The target is a homoserine dehydrogenase from a Gammaproteobacteria bacterium, an enzyme of the pathway that leads to threonine and methionine; the chain used here may be only one domain of it. Everything below comes from computation: the structures are models, and each outcome is a predicted change in binding, not a laboratory measurement.

Target sequence: MSDIPIMSIEDVETACYLRMNALDQPGVLAEVSEVFAQHNISLEAVLQKEPAEGADKVHLVLLTKKVTESNINAAIAEVESFDEIEGSVARIRLEHLD

The binder is an antibody Fv, a VH and a VL domain, with each chain numbered sequentially from its first residue.

Starting design: VH: QVQLQESGPGLVAPSQSLSITCTVSGFSLTNNIVNWVRQPPGKGLEWLGMILLGGSTSYNSALKSRLSISKDNSKSQVFLKMNSLHTDDTARYYCARLDYFILDYWGQGTTVTVSS VL: DIVLTQSPASLSASVGETVTITCRASGNIGDNLAWYQQKQGKSPQLLVYYADELEDGVPSRFSGSGSGTQYSLKINSLQPDDFGSYYCQHVDDDQVTFGGGTKLEIK

Folding the sequences together gives this model.
Amino acid sequence: MSDIPIMSIEDVETACYLRMNALDQPGVLAEVSEVFAQHNISLEAVLQKEPAEGADKVHLVLLTKKVTESNINAAIAEVESFDEIEGSVARIRLEHLD
Amino acid sequence: QVQLQESGPGLVAPSQSLSITCTVSGFSLTNNIVNWVRQPPGKGLEWLGMILLGGSTSYNSALKSRLSISKDNSKSQVFLKMNSLHTDDTARYYCARLDYFILDYWGQGTTVTVSS
Amino acid sequence: DIVLTQSPASLSASVGETVTITCRASGNIGDNLAWYQQKQGKSPQLLVYYADELEDGVPSRFSGSGSGTQYSLKINSLQPDDFGSYYCQHVDDDQVTFGGGTKLEIK
Repeated sequence: MSDIPIMSIEDVETACYLRMNALDQPGVLAEVSEVFAQHNISLEAVLQKEPAEGADKVHLVLLTKKVTESNINAAIAEVESFDEIEGSVARIRLEHLD
Repeated sequence: QVQLQESGPGLVAPSQSLSITCTVSGFSLTNNIVNWVRQPPGKGLEWLGMILLGGSTSYNSALKSRLSISKDNSKSQVFLKMNSLHTDDTARYYCARLDYFILDYWGQGTTVTVSS
Repeated sequence: DIVLTQSPASLSASVGETVTITCRASGNIGDNLAWYQQKQGKSPQLLVYYADELEDGVPSRFSGSGSGTQYSLKINSLQPDDFGSYYCQHVDDDQVTFGGGTKLEIK
């Protein structure tokens, strides 16, 4: 046996910043939060950059706690499938949180 | 007031290493991501890399074998090191803060000339 | 990796004209695109973020548009202060990418 198993990239845990563009209507944040909960992803913070006057969109920045790559990928794919989410979810990985 | 300021050597010989320091104020490096960007004379902007909250780094793949980014949170300093310099590494080097997925604040930049 | 292609590389125009600069992404980037202005000898300054959101303090004659892979920066009624270089930029997957730039010169 020449190879020793190494943790799969899908098993690596990191915290992530995520950014998404959502319609400004009731219940969208709750739907997004529920997806993350269903994938066992805890949120550390939910941030919102103040929109321009008259904007009907909300720019959400989420900070997750540590999550496996496989779980965050699955959650992102589900969120991107919502009609209320415009476009893709952007991601920046973080190693540690204070 | 958010500020970033780069400090570098000015002139460096080929094959040597470049070290530049970015000193920040008005925000904490424990909560903010800092990027390095360079611009050769008369040319466009080229992203070099970023240092994340926990100190891990991401680099431009074309340059990553020669780059090292580190920081000292308590001194509010971010460091760029580039090895094996060539004359085409002559550029103005900037640090910039990434917040809300936006490079919102930039330093003035420091010019580094790689020449014998 | 995403590649951003700007066109034109350079453009000459007169004060009062309207110009459009384009940025093409090699893949779908949604609204994850920003525009920066760089005046001669200065650091880049943010103009537009999230494809079409105007940064505070930027004149309303600037506007961004686009989605998917095609993006534009439009400058209505050019002023002398608008001449310089313009860059599009994308952030995702721990990577930052700039377009090649567009130099806007006075005719």

The starting design sits across target strands that carry Tyr17 to Asn21, Lys57 to Leu63 and Ala90 to Arg93, and reaches the loop at Leu94 and Glu95. VH supplies mostly greasy and aromatic contacts. Its Phe101 lies against Tyr17, Leu18, Arg19 and the Ala90 to Ile92 stretch, Tyr100 meets Lys49 and Val61, and Leu52 and Leu53 cover Leu94. VL is more polar and acidic. Its Asp31 pairs with target Arg19, Asp93 and Asp94 both pair with target Arg93, and Asp92 hydrogen-bonds to the backbone of Arg91. This design is the first current lead.

### VH L53S with VH F101Y

Two VH replacements come together. Leu53 rests on target Tyr17 and Leu94, while Phe101 spreads over Tyr17, Leu18, Arg19, Ala90, Arg91 and Ile92.

The variant probably comes out behind in the prediction, though not with certainty, and the starting design stays the lead. Ser53 keeps only slight contact with Leu94 and Glu95. Tyr101 gains hydrogen bonds to the backbone of Arg19 and Ala90 but gives up its contact with Tyr17 and Leu18. A likely reason is that the new polar contacts don't repay the lost greasy ones; the shares of the two replacements can't be separated.

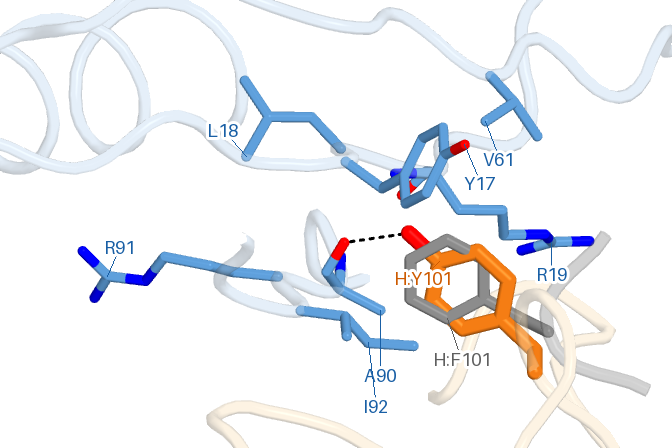
VH F101Y against target Tyr17, Leu18, Arg19, Val61 and Ala90 to Ile92, with the old side chain gray, the new one orange and the target's residues blue. The close-ups each come from a single predicted structure, whose polar contacts are dashed; the text follows the consensus of the predictions, so the two can differ.

### VL G30N

Gly30, in the first VL loop, has no side chain and makes no steady contact with the target. The replacement gives it a polar amide.

The modelled interaction gets stronger, and this variant becomes the current lead. Asn30 now hydrogen-bonds through its side chain to Ser88, both side chain and backbone, and lies against Gly87, while its own backbone bonds to Arg19 and Asn21. The gain probably reflects a small polar side chain meeting a polar loop that glycine left unused. Elsewhere, VL Asp31 now forms a salt bridge with Lys57, and VH Tyr100 reaches Leu63.

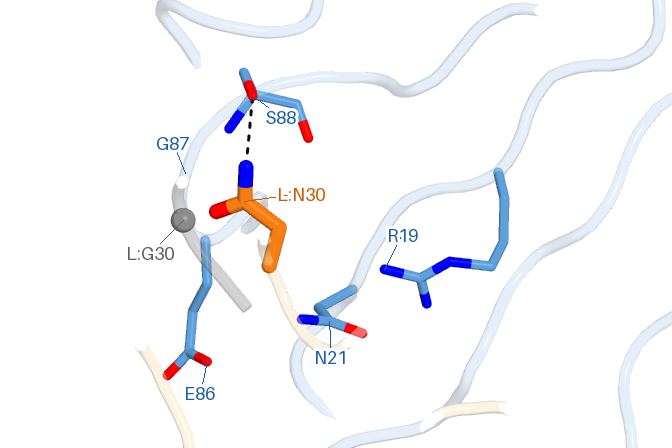
VL G30N beside target Arg19, Asn21 and the loop from Glu86 to Ser88.

### VH Y100S

In the current lead, Tyr100 of the third VH loop lies among target Tyr17, Leu47, Val61 and Leu63, a largely greasy patch. The replacement puts a small hydroxyl side chain there.

The prediction places this variant behind, so the lead is unchanged. Ser100 only grazes Tyr17, and the salt bridge between VL Asp31 and target Lys57 disappears as well. Serine is probably too small and too polar to cover the patch that the tyrosine ring covered.

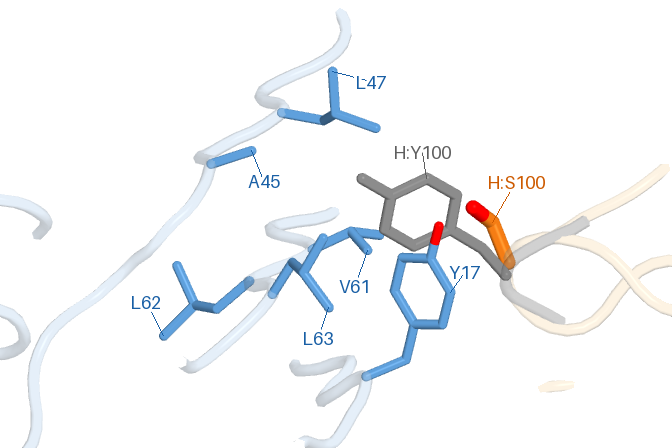
VH Y100S facing target Tyr17, Ala45, Leu47 and Val61 to Leu63.

### VH I33W and L53H with VL D93Q

Three replacements are made at once. VH Ile33 touches Leu94; VH Leu53 also covers Leu94 and shares a backbone hydrogen bond with it; VL Asp93 pairs with Arg93 and joins Arg91 backbone to backbone.

This variant falls far behind in the prediction, and the lead stands. The whole binder shifts in the model. Trp33 gains Tyr17 and Ile92, but His53 has no steady contact, and Gln93 keeps a hydrogen bond to Arg93 without the charge pairing. Tyr100 also loses Tyr17 and Leu63. With three edits and a moved pose, no single one can be blamed.

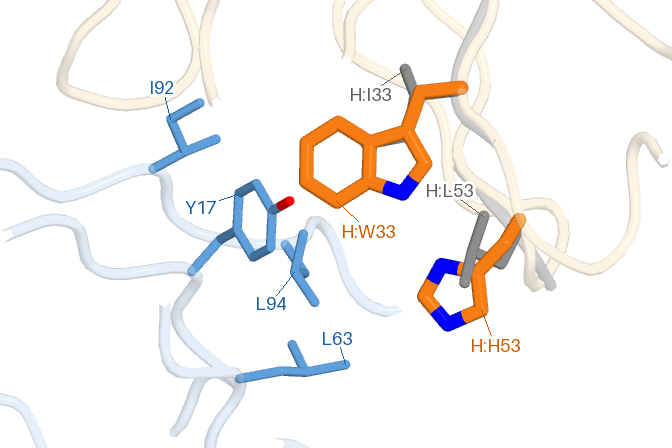
VH I33W and L53H near target Tyr17, Leu63, Ile92 and Leu94, with the previous binder laid onto the new pose.

### VL D93F with VL D94T

Both replacements remove an acid from the third VL loop. Asp93 and Asp94 each form a salt bridge with target Arg93; Asp93 also joins the backbone of Arg91, and the side chain of Asp94 bonds to the backbone of Arg93.

The predicted binding is about the same, and the lead is kept. Phe93 retains the backbone bond and lies against Arg91 and Arg93, while Thr94 has only slight contact with Arg93. Contact between the aromatic ring and the arginines may offset the lost charge pairs, so the model doesn't treat these two salt bridges as indispensable.

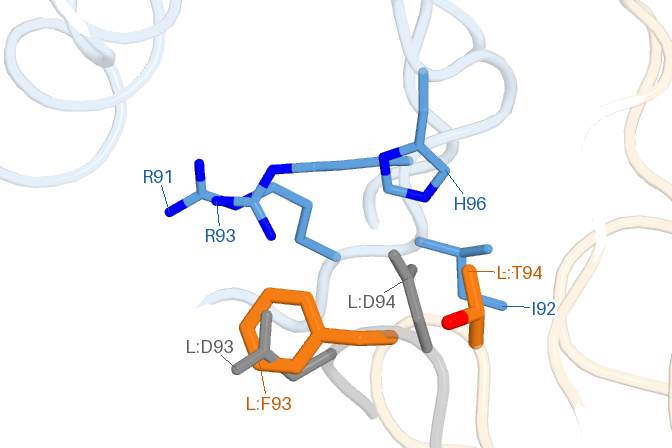
VL D93F and D94T beside target Arg91, Ile92, Arg93 and His96.

### VH F101L

Here Phe101 alone is replaced, by a smaller greasy side chain. The phenylalanine touches six target residues: Tyr17, Leu18, Arg19, Ala90, Arg91 and Ile92.

The modelled interaction becomes much weaker, and the lead is unchanged. Leu101 holds on to Arg19 and Ile92 only. VH Asp99 picks up a hydrogen bond to Tyr17, which evidently doesn't compensate. Since leucine is also greasy, the loss probably lies in the size and flat shape of the aromatic ring.

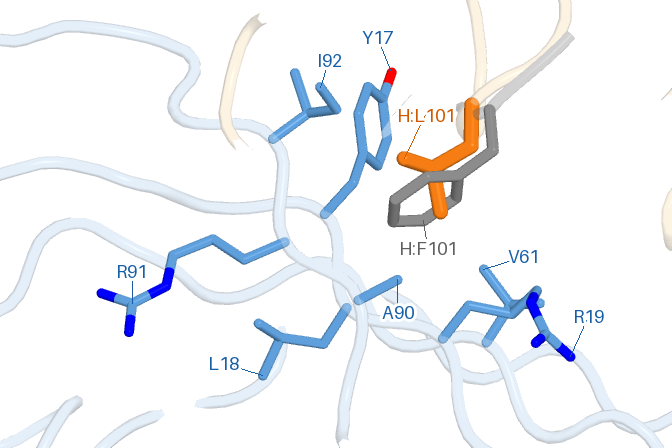
VH F101L against target Tyr17 to Arg19, Val61 and Ala90 to Ile92.

### VL N30R with VL Y50S

Asn30 is the residue that bonds to Ser88 and lies on Gly87. Tyr50, in the second VL loop, covers Arg19, His59 and Val61. The first becomes a long, positively charged side chain, the second a small polar one.

This pair comes out behind in the prediction, and the lead remains. Arg30 keeps its backbone bonds to Arg19 and Asn21 and gains Glu86, but gives up the hydrogen bonds to Ser88. Ser50 touches His59 alone. Lost contact at both positions probably contributes, in proportions the variant can't reveal.

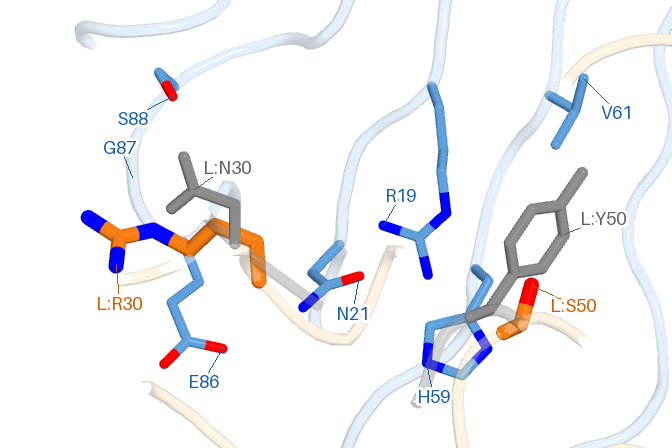
VL N30R and Y50S with target Arg19, Asn21, His59, Val61 and Glu86 to Ser88.

### VL D31K

Asp31 of the first VL loop hydrogen-bonds to target Asn21 and forms a salt bridge with Lys57. The replacement reverses its charge.

The model predicts weaker binding, and the lead holds. Lys31 finds no steady partner on the target. The likely reason is charge: a lysine can't pair with Lys57 and would tend to be repelled by it.

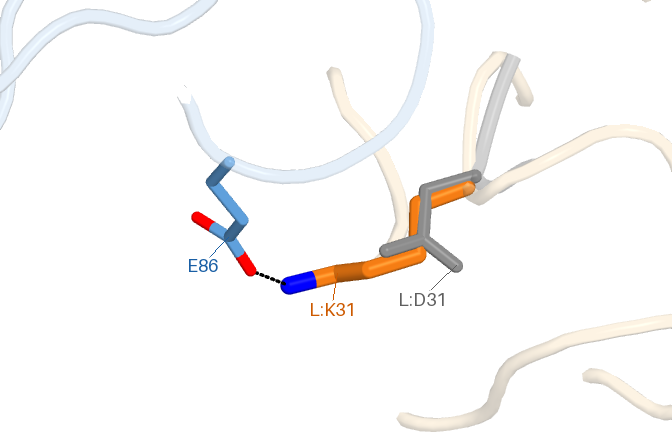
VL D31K near target Glu86, with the previous binder laid onto the new pose.

### VH L53I with VH Y100L

Leu53 covers target Leu94 and shares a backbone hydrogen bond with it; Tyr100 sits over Tyr17, Leu47, Val61 and Leu63. Both replacements stay greasy.

The variant trails the current lead in the prediction, so nothing is carried forward. Ile53 still covers Leu94, and the neighbouring VH Gly54 takes over the backbone bond. Leu100 keeps Tyr17 and Leu47 but loses Val61 and Leu63. The contacts point toward position 100, though this pair alone doesn't prove it.

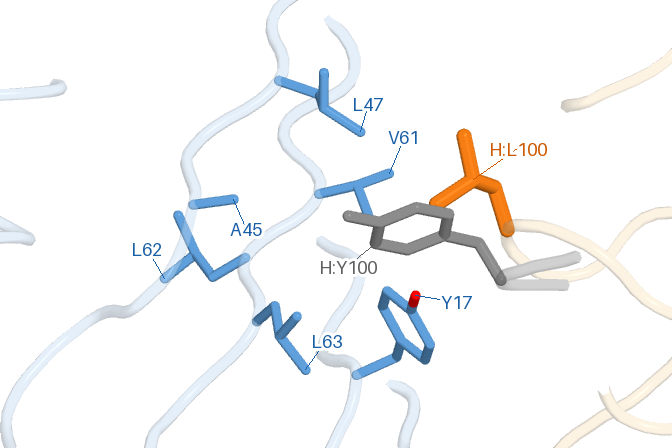
VH Y100L facing target Tyr17, Ala45, Leu47 and Val61 to Leu63, in the variant that also carries L53I.

### VH Y100L

The same replacement is now made by itself, with Leu53 left in place. Tyr100 again starts from contact with Tyr17, Leu47, Val61 and Leu63.

Predicted binding weakens once more, and the lead stays. Leu100 touches only Tyr17. The replacement is therefore enough to cause a loss without any change at position 53. Leucine is greasy too, so the patch seems to need the larger aromatic side chain, not merely a water-avoiding one.

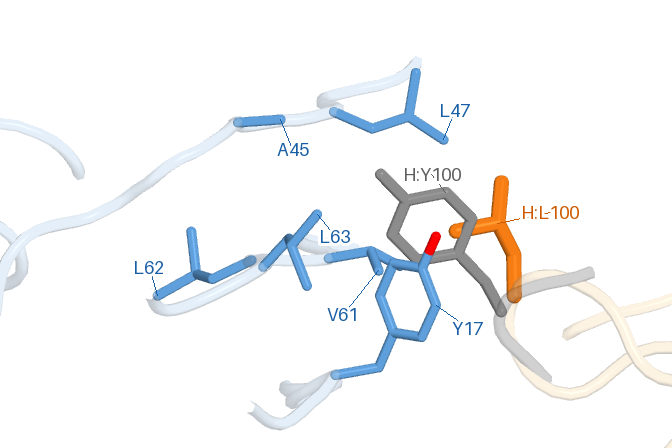
VH Y100L alone, with target Tyr17, Ala45, Leu47 and Val61 to Leu63.

### VL N32T with VL D92K

Asn32 makes only slight contact with Arg19 and Ala90. Asp92 rests on Ala90, and its side chain hydrogen-bonds to the backbone of Arg91. The replacements are a small hydroxyl side chain and a reversal of charge.

This variant comes out ahead in the prediction and becomes the current lead, with both replacements. Thr32 hydrogen-bonds to Arg19, whereas Lys92 has no steady contact. Other contacts appear around them: VL Asp56 pairs with Lys49, VL Asp94 bonds to His96, and VH Leu52 reaches His96. Thr32 has the clearer contact in its favor, but the two edits aren't separated, and the contacts don't explain why losing Asp92 is tolerated.

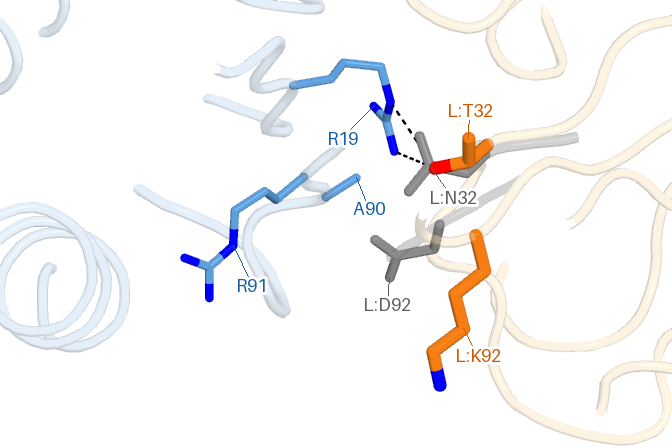
VL N32T and D92K beside target Arg19, Ala90 and Arg91.

### VH L52I, D99S and Y100R

Three VH replacements are combined. Leu52 covers Leu94 and His96, Asp99 only brushes Tyr17, and Tyr100 fills its usual place over Tyr17, Leu47, Val61 and Leu63.

The variant is far behind in the prediction, and the lead is retained. Ile52 keeps its contacts and adds Glu95, and Ser99 touches as little as Asp99 did. Arg100 reaches only Tyr17. A charged side chain is probably a poor match for the greasy patch, though the joint edit leaves that unproven.

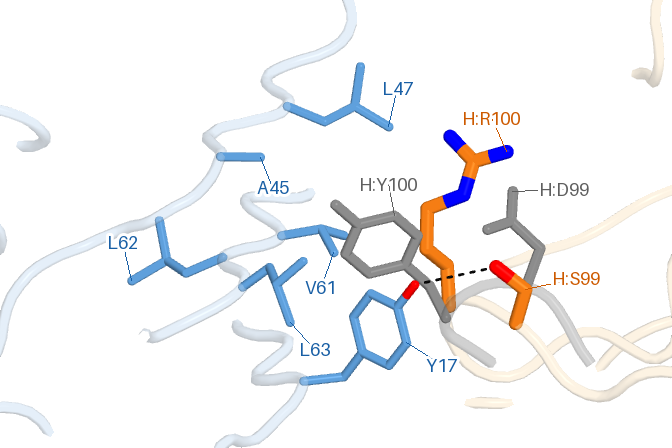
VH D99S and Y100R near target Tyr17, Ala45, Leu47 and Val61 to Leu63.

### VH Y100A

Tyr100 is replaced alone, this time by a side chain of a single methyl group. The contacts at stake are again Tyr17, Leu47, Val61 and Leu63.

The modelled interaction weakens, and the lead doesn't change. Ala100 keeps Tyr17 only, while VH Asp99 gains a hydrogen bond to that same tyrosine. The most likely cause is lost size, which leaves Leu47, Val61 and Leu63 uncovered.

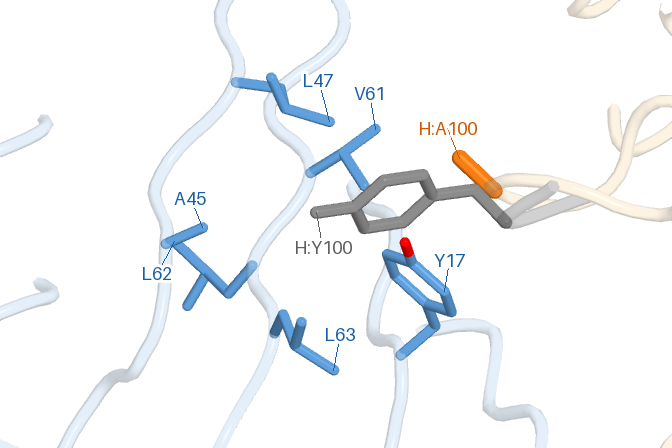
VH Y100A with target Tyr17, Ala45, Leu47 and Val61 to Leu63.

### VH L52E with VH Y100F

Leu52 lies on Leu94 and His96, and Tyr100 on its four-residue patch. One replacement brings in a negative charge; the other removes only a hydroxyl group.

In the prediction this variant lands far behind, and the lead stays. Phe100 keeps Tyr17, Val61 and Leu63, losing Leu47. Glu52 touches Leu94 and now Glu95, but no longer His96. An acid placed beside the target's own Glu95 is a plausible source of much of the loss, although Y100F is never tested alone.

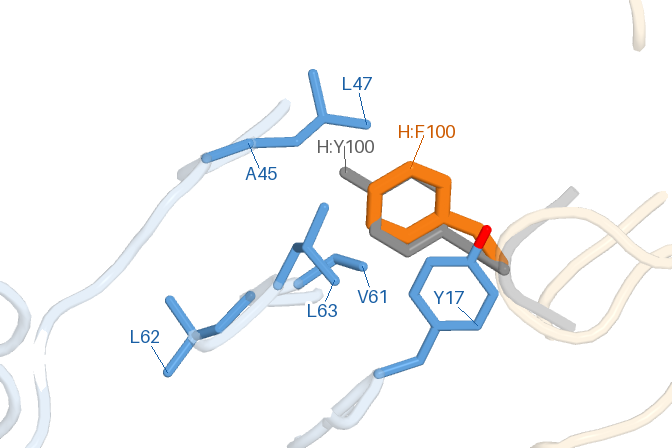
VH Y100F facing target Tyr17, Ala45, Leu47 and Val61 to Leu63.

### VH D99W with VL K92D and VL D94N

Asp99 has slight contact with Tyr17, Lys92 has no steady contact, and Asp94 hydrogen-bonds to His96. The replacements bring a large aromatic side chain to VH 99, return VL 92 to its original aspartate, and turn VL 94 from an acid into its neutral amide.

The modelled interaction gets stronger, and all three replacements pass into the new current lead. Asp92 again rests on Ala90 and bonds to the backbone of Arg91. Asn94 lies against Ile92, Arg93 and Leu97 and bonds to the backbone of Arg93. Trp99 still only brushes Tyr17. The contacts favor the two VL changes as the source of the gain, but no variant isolates them.

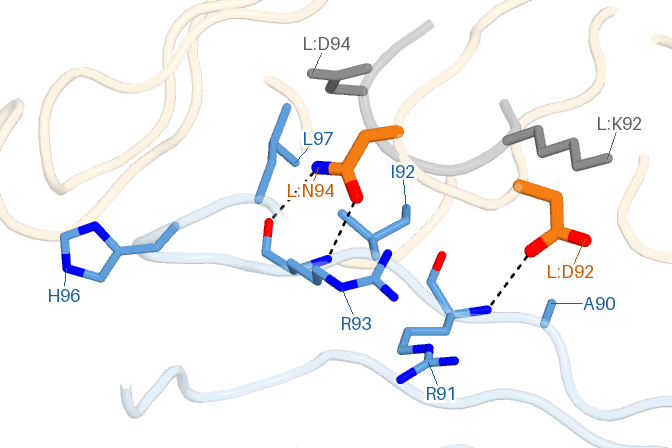
VL K92D and D94N beside target Ala90 to Arg93, His96 and Leu97.

### VH F101S

Phe101 still covers Tyr17, Leu18, Arg19, Ala90, Arg91 and Ile92. The replacement is small and polar.

Predicted binding drops sharply, and the lead remains. Ser101 has only slight contact with Ile92, and contacts nearby go too, including Tyr100 with Leu63 and VL Asn30 with the side chain of Ser88. Serine probably offers neither the size nor the greasy surface this site needs.

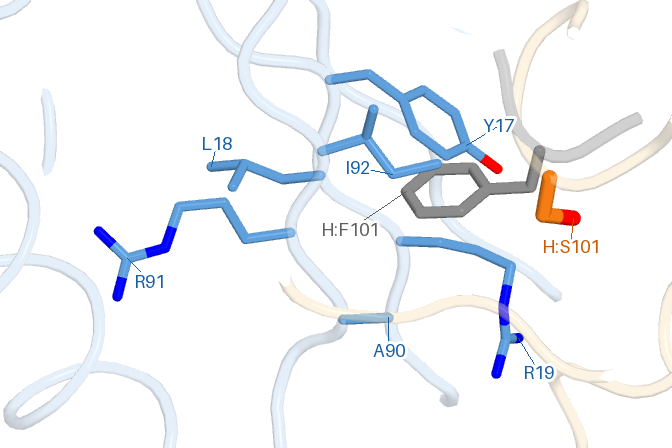
VH F101S against target Tyr17 to Arg19 and Ala90 to Ile92.

### VH L53R with VL N94W

Leu53 covers Leu94 and Glu95 and shares a backbone bond with Leu94. Asn94 touches Ile92, Arg93 and Leu97 and bonds to the backbone of Arg93. Both replacements are much bulkier.

The variant comes out far behind in the prediction, and the current lead is kept. Arg53 does form a salt bridge with Glu95, and Trp94 reaches Glu95 and His96. Yet VL Asp92 loses both Ala90 and Arg91, and Asn30 loses its backbone bond to Asn21. Bulk at VL 94 may be displacing its neighbours, but the two edits can't be told apart.

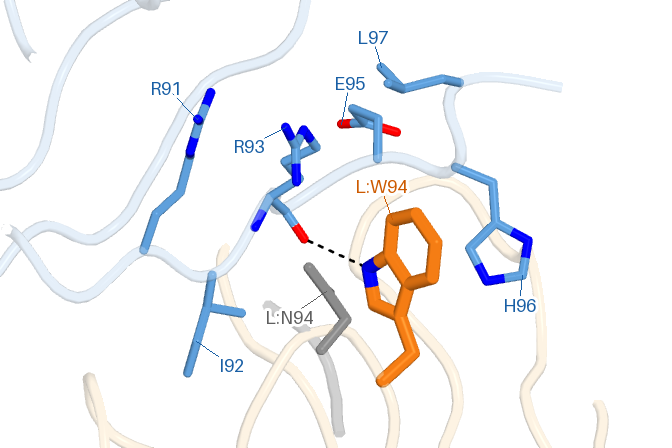
VL N94W near target Arg91 to Arg93 and Glu95 to Leu97.

### The design that emerges

The overall best is the lead set by the variant with VH D99W, VL K92D and VL D94N. Relative to the start it carries VH D99W and VL G30N, N32T and D94N; VL Asp92 is back to its original identity. Its predicted binding is far stronger than that of the starting design, and the model is confident of the interface.

Final design: VH: QVQLQESGPGLVAPSQSLSITCTVSGFSLTNNIVNWVRQPPGKGLEWLGMILLGGSTSYNSALKSRLSISKDNSKSQVFLKMNSLHTDDTARYYCARLWYFILDYWGQGTTVTVSS VL: DIVLTQSPASLSASVGETVTITCRASGNINDTLAWYQQKQGKSPQLLVYYADELEDGVPSRFSGSGSGTQYSLKINSLQPDDFGSYYCQHVDDNQVTFGGGTKLEIK

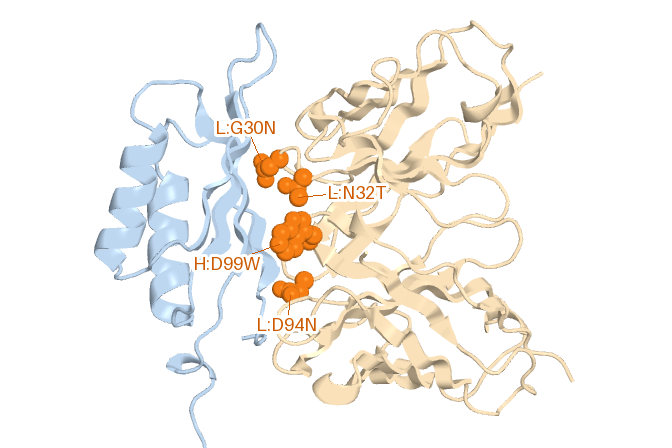
The whole final complex, with the target pale blue, the binder pale orange and the side chains that differ from the start shown as orange spheres.

### What this target wants from a binder

The predictions favor a large aromatic residue at the center of the VH contact. Phe101 covers Tyr17 to Arg19 and Ala90 to Ile92, and leucine or serine there costs a great deal; tyrosine probably does no better, though it was tried only alongside L53S. Tyr100 does similar work over Tyr17, Leu47, Val61 and Leu63. Serine, leucine and alanine each weaken the prediction on their own, while arginine and phenylalanine were seen only in combinations.

At Leu94 and Glu95, the predictions favor keeping VH Leu52 and Leu53. Every variant that changed Leu53 failed to come out ahead, but always with another edit present, and an acid at position 52 is best avoided near Glu95.

On the VL side, the target rewards polar groups matched to their partners. Asn30 suits the loop at Gly87 and Ser88, the acid at Asp31 suits Lys57, and Thr32 offers Arg19 a hydrogen bond. Tyr50 is worth keeping for Arg19, His59 and Val61, with the caution that it was changed only together with Asn30. In the third loop, Asp92 and Asn94 make good contacts with the Ala90 to Arg93 strand, but their separate value is unsettled, and acids at 93 and 94 aren't strictly required. What the predictions disfavor most clearly is shrinking the two VH aromatics or reversing the charge at VL Asp31.